Side-chain swaps in a nanobody against RpS20

The target is the eukaryotic ribosomal protein RpS20: MSYAMKDGKGATEEAPTAHRIRITLTSRNVKSLEKVCADLIKGAKEKTLKVKGPVRMPTKMKIHKRLIDLVSPSEIVKQITSISIEPGVEVEVTIADA

The starting binder is a nanobody (VHH): QVQLVESVGGLVQPGDSLRLSCAASGPSFSDYRMAWFRQVPGKEREFVSHINRNGVANYADSVEGRFTISRDSAKRTVYLQMNTLAPEDTAAYYCAATRGRIILIDSPSNYDSWGQGTLVTVSS

The predicted pose of the binder on its target:
């Protein structure tokens, strides 16, 4: 009897590493941009994430820009960003703390 | 579907500038996000820059302020202007493209079209 499995509820679930995630949204169509921002924020809140933004950025060359900041494992961001994106809206995800 | 061909790179001195171009052939150039990556032998490909379909650019911290990405839809070409080159910029540079809607722009796995690469050497 060299080993016995002890099941004392001691199994540690290793949580995925949470990252600072920045979602950058740009569009020439402000109504579409605001809708996509709202949909992403709603999805993030349903996952109980803390959300900062959307932050309005200065408009350059008639392109409107918003930033949304999250702290999240990357897999959860993939789930949140599995939404319908209106045409003309660009969405980029970057890891800010990597 | 899109085919990418980088311009010839070169051997340059520290402090020099070099402009790379990447010609895209195939339909729907305007539907693609474009990026540059670079690779030193024995290391993974490193993100350099990304330009979205509206022309909005993103840069790796290591090149921001020195490199500029741009695109020209009429010529179906993406460019990388590299200023103030240093020996640590020596690498094979790759042009990459994707039609992805939402991407982690600094991950090579998010790009499905790649050029063959071009060598840039900055003498030490």
């Amino acid at each position: 009897m060299s080993y016995a499995m002890k099941d004392g509820k001691g199994a540690t679930e290793e949580a995925p590493t949470a990252h600072r995630i920045r979602i950058t949204l740009t569009s020439r169509n402000v109504k579409s941009l605001e809708k996509v921002c709202a949909d992403l924020i709603k999805g993030a809140k349903e996952k109980t994430l803390k959300v900062k933004g959307p932050v309005r950025m200065p408009t350059k060359m008639k392109i409107h820009k918003r930033l949304i900041d999250l702290v999240s494992p990357s897999e959860i961001v993939k789930q949140i960003t599995s939404i319908s994106i209106e045409p003309g809206v660009e969405v980029e995800v970057t890891i800010a703390d990597a | 579907q899109v085919q990418l061909v980088e311009s010839v790179g070169g051997l340059v001195q520290p402090g020099d500038s070099l402009r790379l171009s990447c010609a895209a052939s195939g339909p729907s150039f305007s539907d693609y996000r474009m990026a540059w990556f670079r690779q030193v032998p024995g290391k993974e490909r490193e993100f350099v820059s990304h330009i979205n379909r509206n022309g909005v650019a993103n840069y790796a911290d290591s090149v921001e302020g020195r490199f500029t990405i741009s695109r020209d839809s009429a010529k179906r070409t993406v460019y990388l202007q590299m200023n103030t080159l240093a020996p640590e910029d020596t690498a094979a540079y790759y042009c990459a493209a994707t039609r992805g809607r939402i991407i982690l722009i600094d991950s090579p796995s998010n790009y499905d079209s790649w050029g063959q690469g071009t060598l840039v050497t900055v003498s030490s």

Residues are numbered sequentially along each chain, not by an antibody scheme. All structures and binding outcomes here are computed predictions, with no experimental backing.

The site centres on the target strand from E90 to I95, which carries two acidic side chains, E90 and E92. Target T24, T26, S27 and I63 form one adjoining patch, and T81 and I85 another. The binder meets the glutamates with R33 of CDR1 and H50, N52 and R53 of CDR2. Its CDR3 lies along the strand, where I103 and I105 form backbone hydrogen bonds with target V93. Each round alters the parent, the best design so far.

Round 1. Together, R33K, N52R, N58D and L104D seem to hurt predicted binding badly. In the parent, R33 forms salt bridges with both target glutamates, N52 sits against the same pair, and L104 covers target V93, T94 and I95. The variant cannot be placed reliably on the target, and no single swap can be blamed.

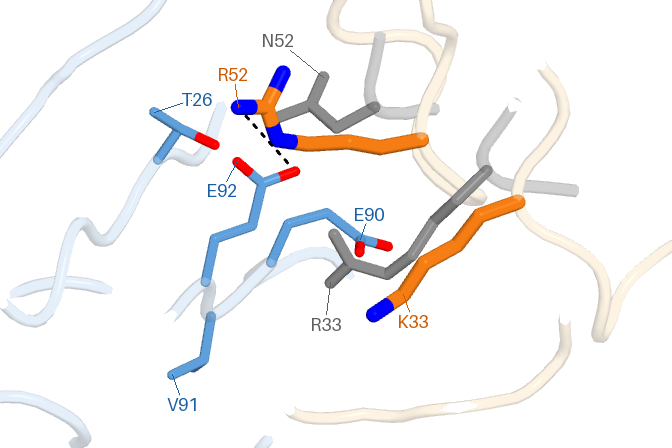
N52R and R33K near target T26, E90 and E92, with old side chains gray, new ones orange and target residues blue. Dashes in these pictures mark polar contacts in a single prediction; the discussion ignores those that don't recur across predictions.

Round 2. When N52E is introduced into the parent, predicted binding declines sharply. The asparagine hydrogen-bonds to target T26 and E92. No dependable model of the new complex emerges, but glutamate would remove a hydrogen-bond donor and put a negative charge beside two others.

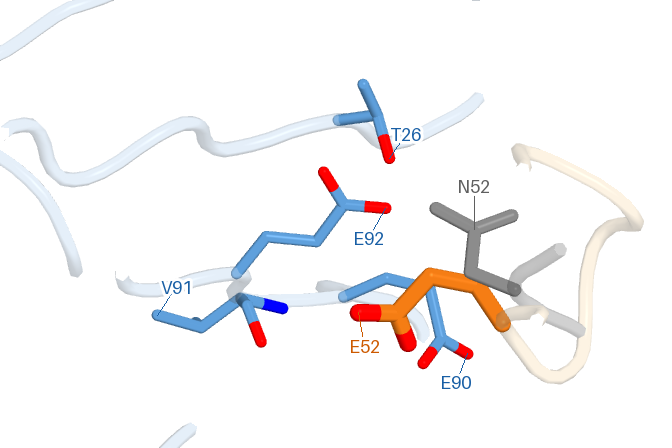
N52E beside target T26, E90 and E92.

Round 3. The N52H variant is dropped, as it is predicted to bind far worse. Its position on the target is uncertain. Histidine can donate a hydrogen bond and carries no negative charge, so the size and geometry of asparagine probably matter too.

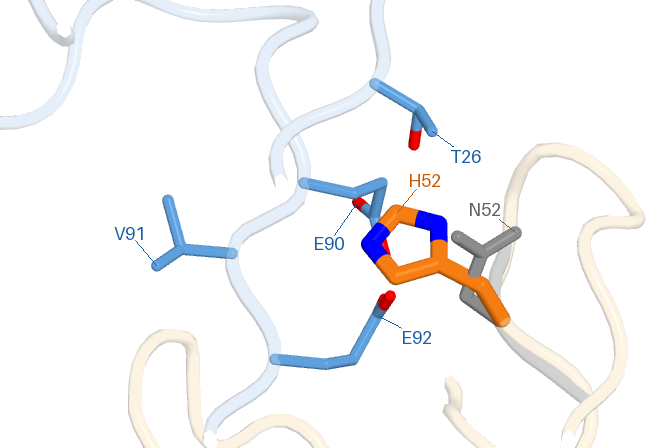
N52H laid onto the parent's pose, with target T26, E90 and E92.

Round 4. The combination of R33K, R53F, N54D and L104I seems to hurt predicted binding. The parent's R53 forms a salt bridge with target E90, which phenylalanine cannot do, and D54 would bring like charge near that glutamate. Both explanations are tentative, since the variant has no trustworthy placement.

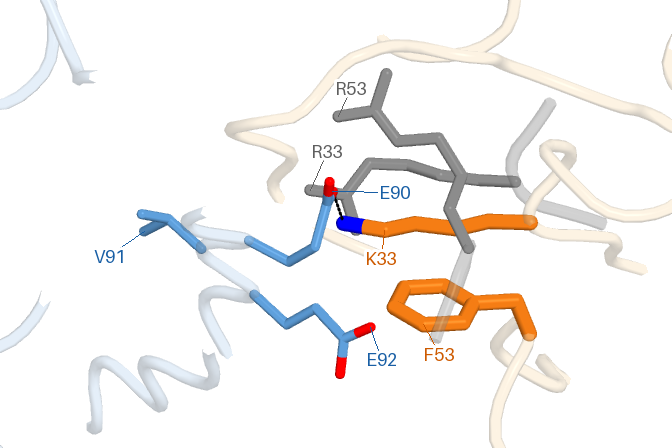
R33K and R53F with target E90, V91 and E92.

Round 5. With N52F in the parent, modelled binding falls steeply, and the bound arrangement is again unresolved. Acidic, polar and nonpolar replacements have now all fared badly. Each is larger than asparagine, suggesting a snug polar site between target T26 and E92.

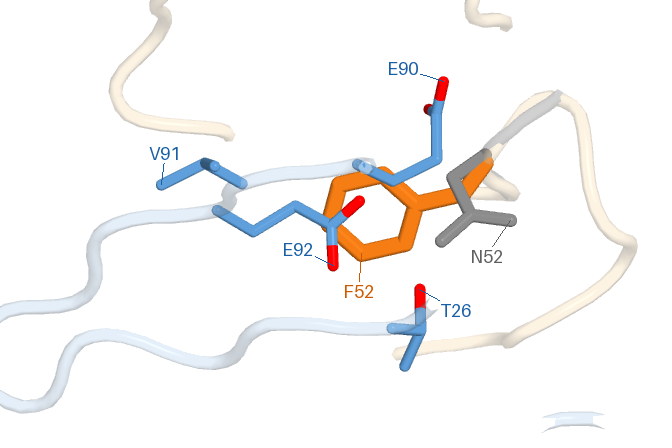
N52F overlaid on the parent's pose, near target T26, E90 and E92.

Round 6. The I102V variant brings neither gain nor loss in predicted binding. Isoleucine rests against target T81, I85 and V91, whereas the shorter valine only grazes target V91 and V93. Binder R53 also loses its backbone hydrogen bond to target E90. These losses appear tolerable, and the starting design remains the parent.

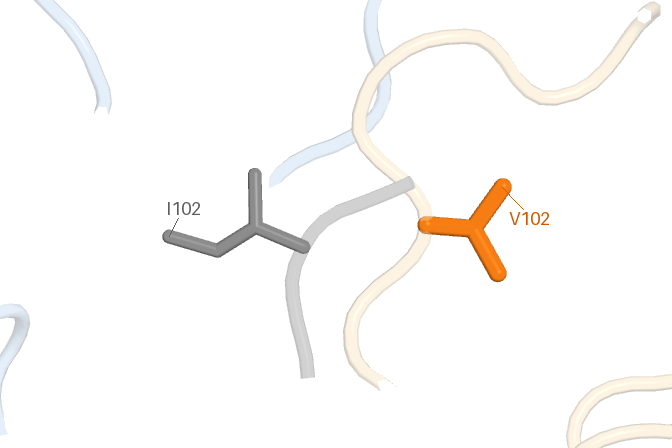
I102V, with the old binder laid onto the new pose and no target residue close enough to draw.

Round 7. N58Y seems to help predicted binding. Asparagine hardly reaches target E92, but tyrosine hydrogen-bonds to it and lies against both it and target T24. The added reach apparently outweighs the loss of packing between binder H50 and target E92. This variant becomes the parent.

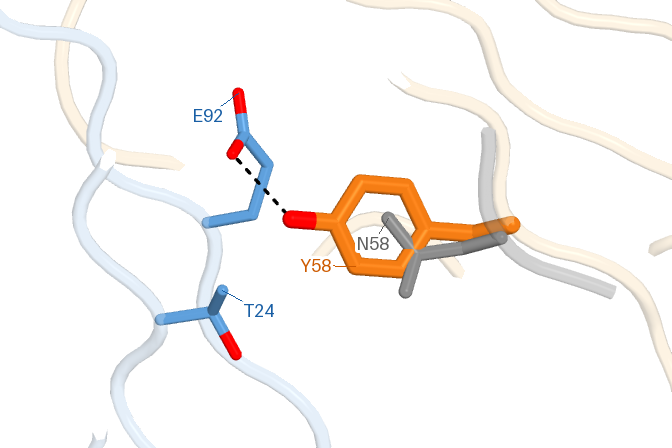
N58Y with target T24 and E92.

Round 8. When H50E, R53H, I103L and I105L enter the parent, predicted binding declines. E50 puts like charge near target E92, H53 hydrogen-bonds to target E90 but lacks the salt bridge, and L105 gives up contact with target T94. New backbone bonds to target V91 do not compensate. A poorer charge match is a plausible cause, though no swap is isolated.

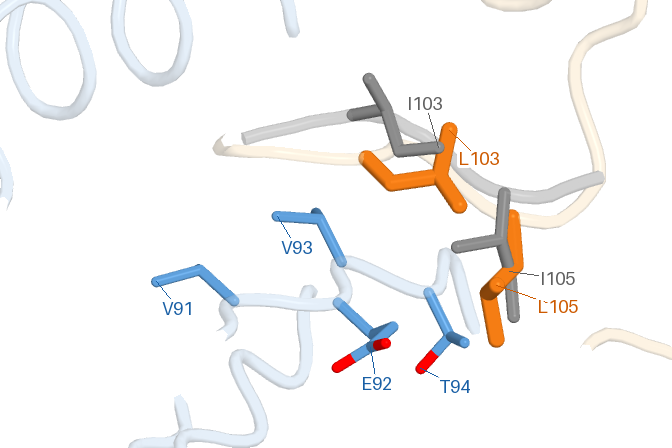
I105L and I103L along target V91 to T94.

Round 9. The R33N variant is predicted to bind about as well as the parent and is not kept. In this parent, R33 bridges only to target E90, which asparagine just brushes. Meanwhile, binder R101 and I103 gain hydrogen bonds to the backbone of target V89 and V91, respectively, perhaps offsetting the lost salt bridge.

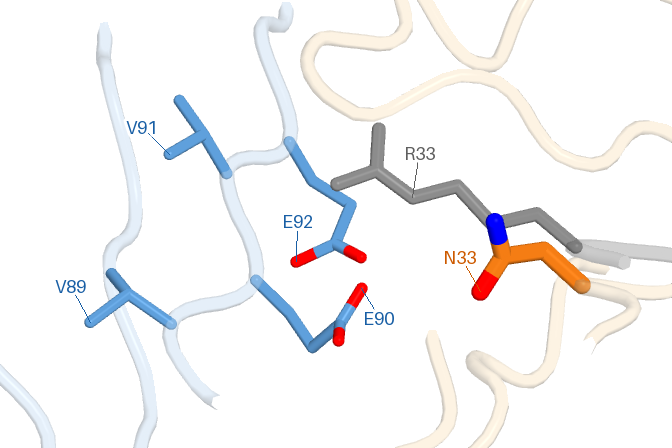
R33N near target V89 to E92.

Round 10. N54L appears to strengthen predicted binding. Asparagine only skims the surface here, while leucine settles against target T26, S27, I63 and E90. A branched nonpolar side chain probably suits the hydrocarbon of target I63 and the methyl group of T26. The parent now carries N54L and N58Y.

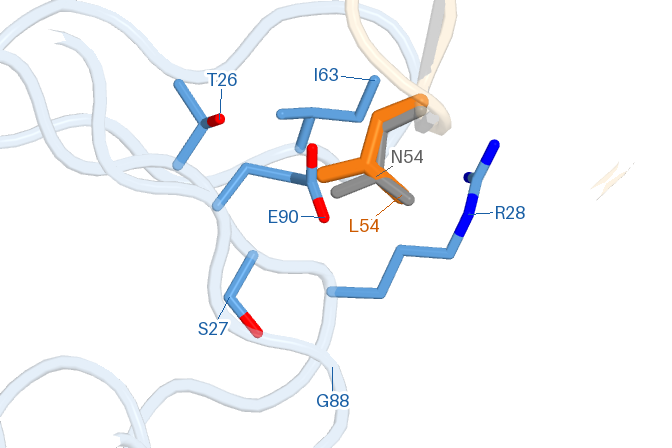
N54L among target T26, S27, I63 and E90.

Round 11. When Y58E is introduced, predicted binding holds steady. The tyrosine's contact with target T24 and hydrogen bond to target E92 disappear, and a negative charge arrives near that glutamate. The contacts do not explain why this costs so little. Y58 stays.

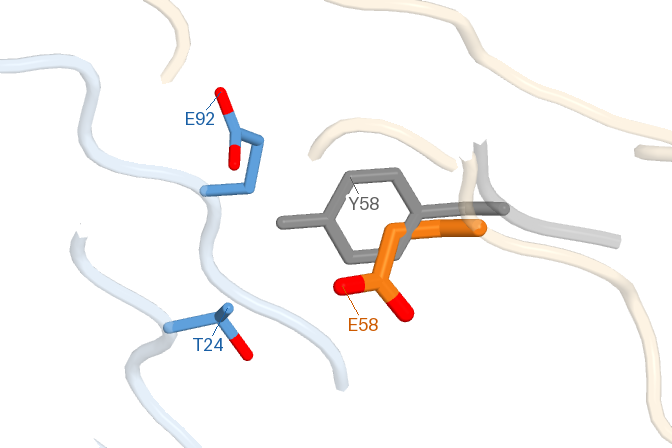
Y58E with target T24 and E92.

Round 12. The variant with H50Y, N52R, R53H and I103P is discarded, with far worse predicted binding and no reliable placement. It removes the asparagine that bonds to target T26 and E92 and an arginine that pairs with target E90. Proline also lacks a backbone NH and could disturb pairing with target V93. Earlier rounds make position 52 a suspect, but any of the four may contribute.

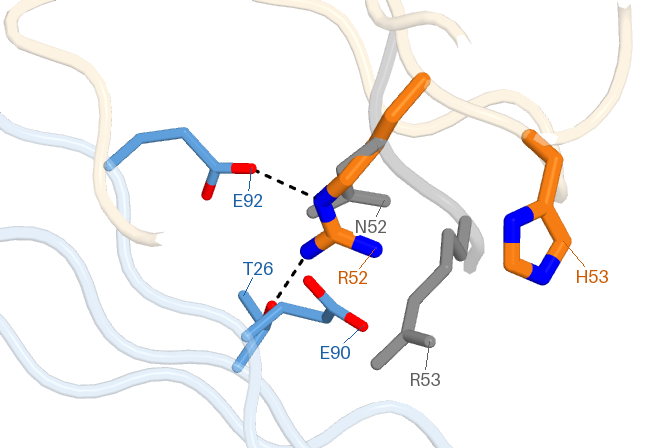
N52R and R53H beside target T26, E90 and E92.

Round 13. As a group, L104E, D106G, S107D and S109A seem not to matter for predicted binding, and the parent stands. E104 keeps leucine's contact with target I95 but loses that with V93. The other three positions have no lasting contact with the target before or after, which may explain their tolerance.

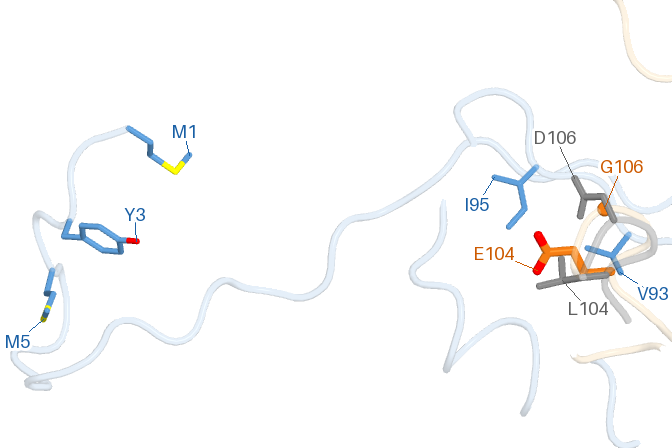
L104E and D106G with target M1, Y3, M5, V93 and I95.

Round 14. Once R53L, L54D, Y58I and D106F are introduced, computed binding declines greatly. L53 loses the salt bridge and backbone hydrogen bond to target E90, D54 retains only target I63 from leucine's patch, and I58 cannot hydrogen-bond to target E92. There are gains, as D54 forms a salt bridge with target R28 and F106 leans on target T94 and I95, but the CDR2 losses appear to dominate.

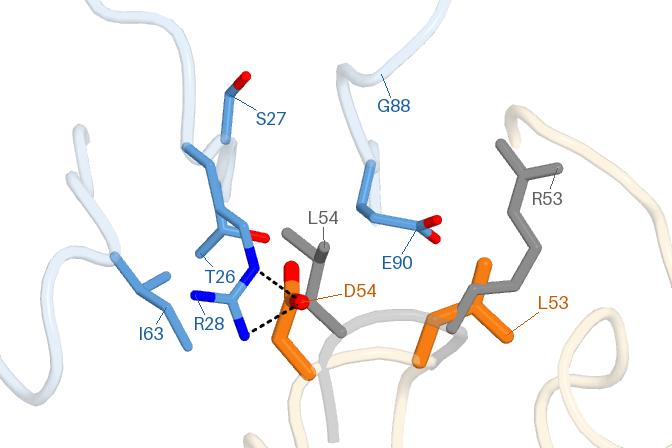
L54D and R53L near target T26, R28, I63 and E90.

Round 15. The variant with L54I, R101Y, I103F and I105T is set aside, being predicted to bind worse. I54 keeps leucine's partners, and Y101 shifts from target I85 to T81. F103 reaches target S74, V77 and K78 but loses its backbone bond to V93, while T105 stops packing against target E92 and T94. A looser fit between CDR3 and the strand may be responsible.

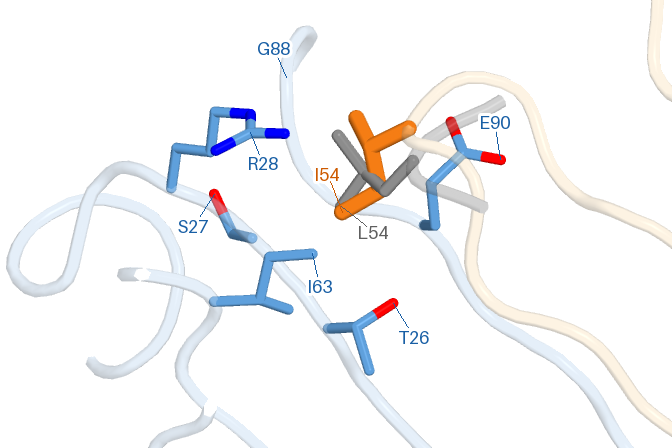
L54I among target T26, S27, I63 and E90.

Round 16. I105Y seems to make no difference to predicted binding and is not adopted. Tyrosine preserves the backbone bond to target V93 and the contacts with target E92 and T94. It adds packing against V93, but binder L104 loses target I95, so the exchange may be roughly even.

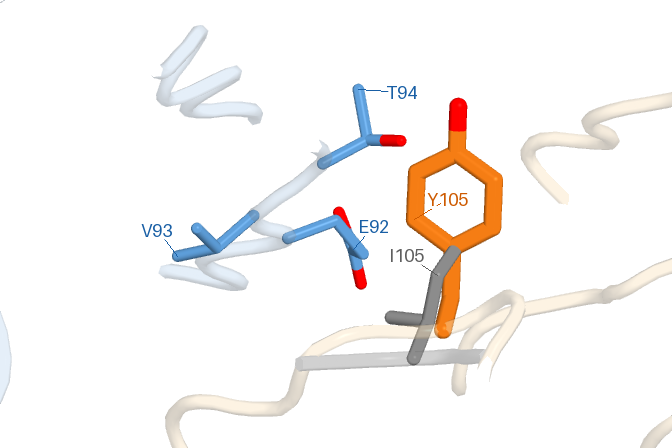
I105Y along target E92, V93 and T94.

Round 17. When R33Y, R101G, I102V and D106G are introduced, predicted binding stays level and the parent is retained. Y33 replaces a salt bridge to target E90 with a hydrogen bond, and G101 gives up target I85. V102 nestles against target T81, I85 and V91, where this parent's I102 makes little contact. Elsewhere, binder H50 and I103 gain hydrogen bonds while R53 loses one, so gains and losses may cancel.

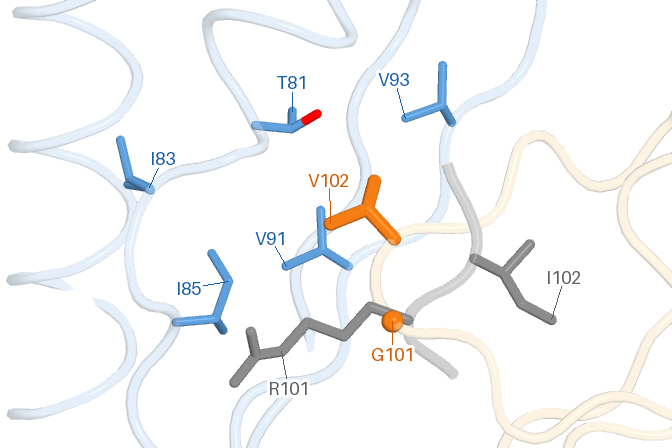
I102V and R101G near target T81, I85 and V91.

Round 18. The variant with I102V, I103V, I105V and N110E is a keeper, predicted to bind better. V102 fits against target T81, I85 and V91, and V103 pairs with the backbone of target V91 as well as V93. V105 keeps its backbone bond but loses target T94, and position 110 still makes no stable contact. The valines, which favor strand conformations, may seat CDR3 more closely. Credit belongs to the group, since I102V alone is neutral in the earlier parent of round 6.

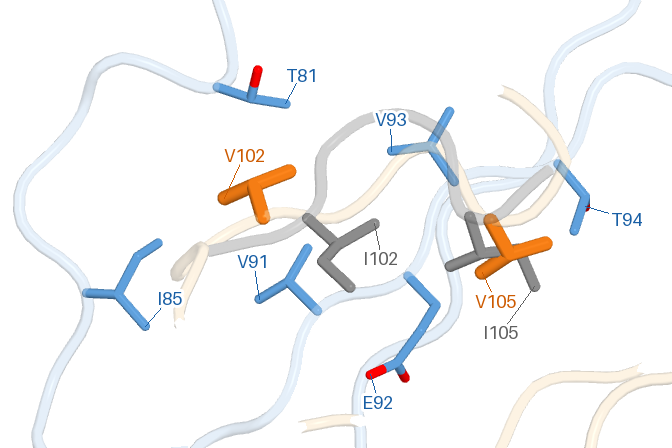
I105V and I102V with target T81, I85 and V91 to T94.

The best design carries N54L, N58Y, I102V, I103V, I105V and N110E. Its interface is modelled with confidence, and it is predicted to bind far better than the start.

Its sequence is: QVQLVESVGGLVQPGDSLRLSCAASGPSFSDYRMAWFRQVPGKEREFVSHINRLGVAYYADSVEGRFTISRDSAKRTVYLQMNTLAPEDTAAYYCAATRGRVVLVDSPSEYDSWGQGTLVTVSS

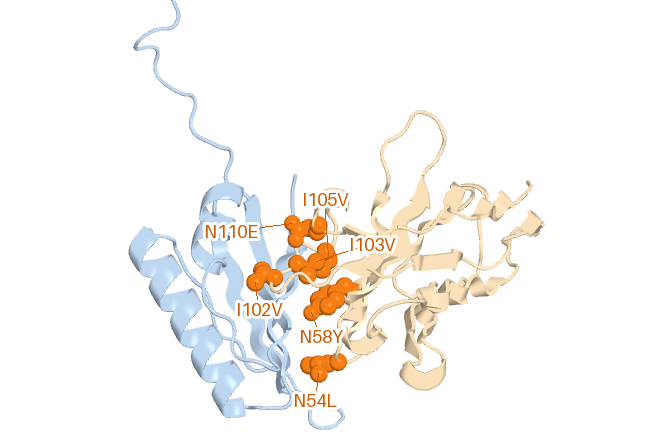
The final complex, with the target pale blue, the binder pale orange and side chains that differ from the start as orange spheres.

Against this target, the predictions favor hydrogen-bond donors and positive charge facing E90 and E92. Binder N52 is the clearest requirement, and R53 is worth keeping, although it is replaced only alongside other swaps. R33 is more forgiving. Leucine at binder position 54 covers the patch around target T26 and I63, helped by binder V56. Tyrosine at 58 improves on asparagine, though glutamate does about as well there.

In CDR3, the predictions favor backbone pairing with target V91 and V93, supported by compact nonpolar side chains at binder positions 102, 103 and 105, with tyrosine also tolerated at 105. They argue against larger residues at 52 and, less directly, against combinations that remove the salt bridge from 53, put acids at 50 or 54, or break the backbone pairing at 103.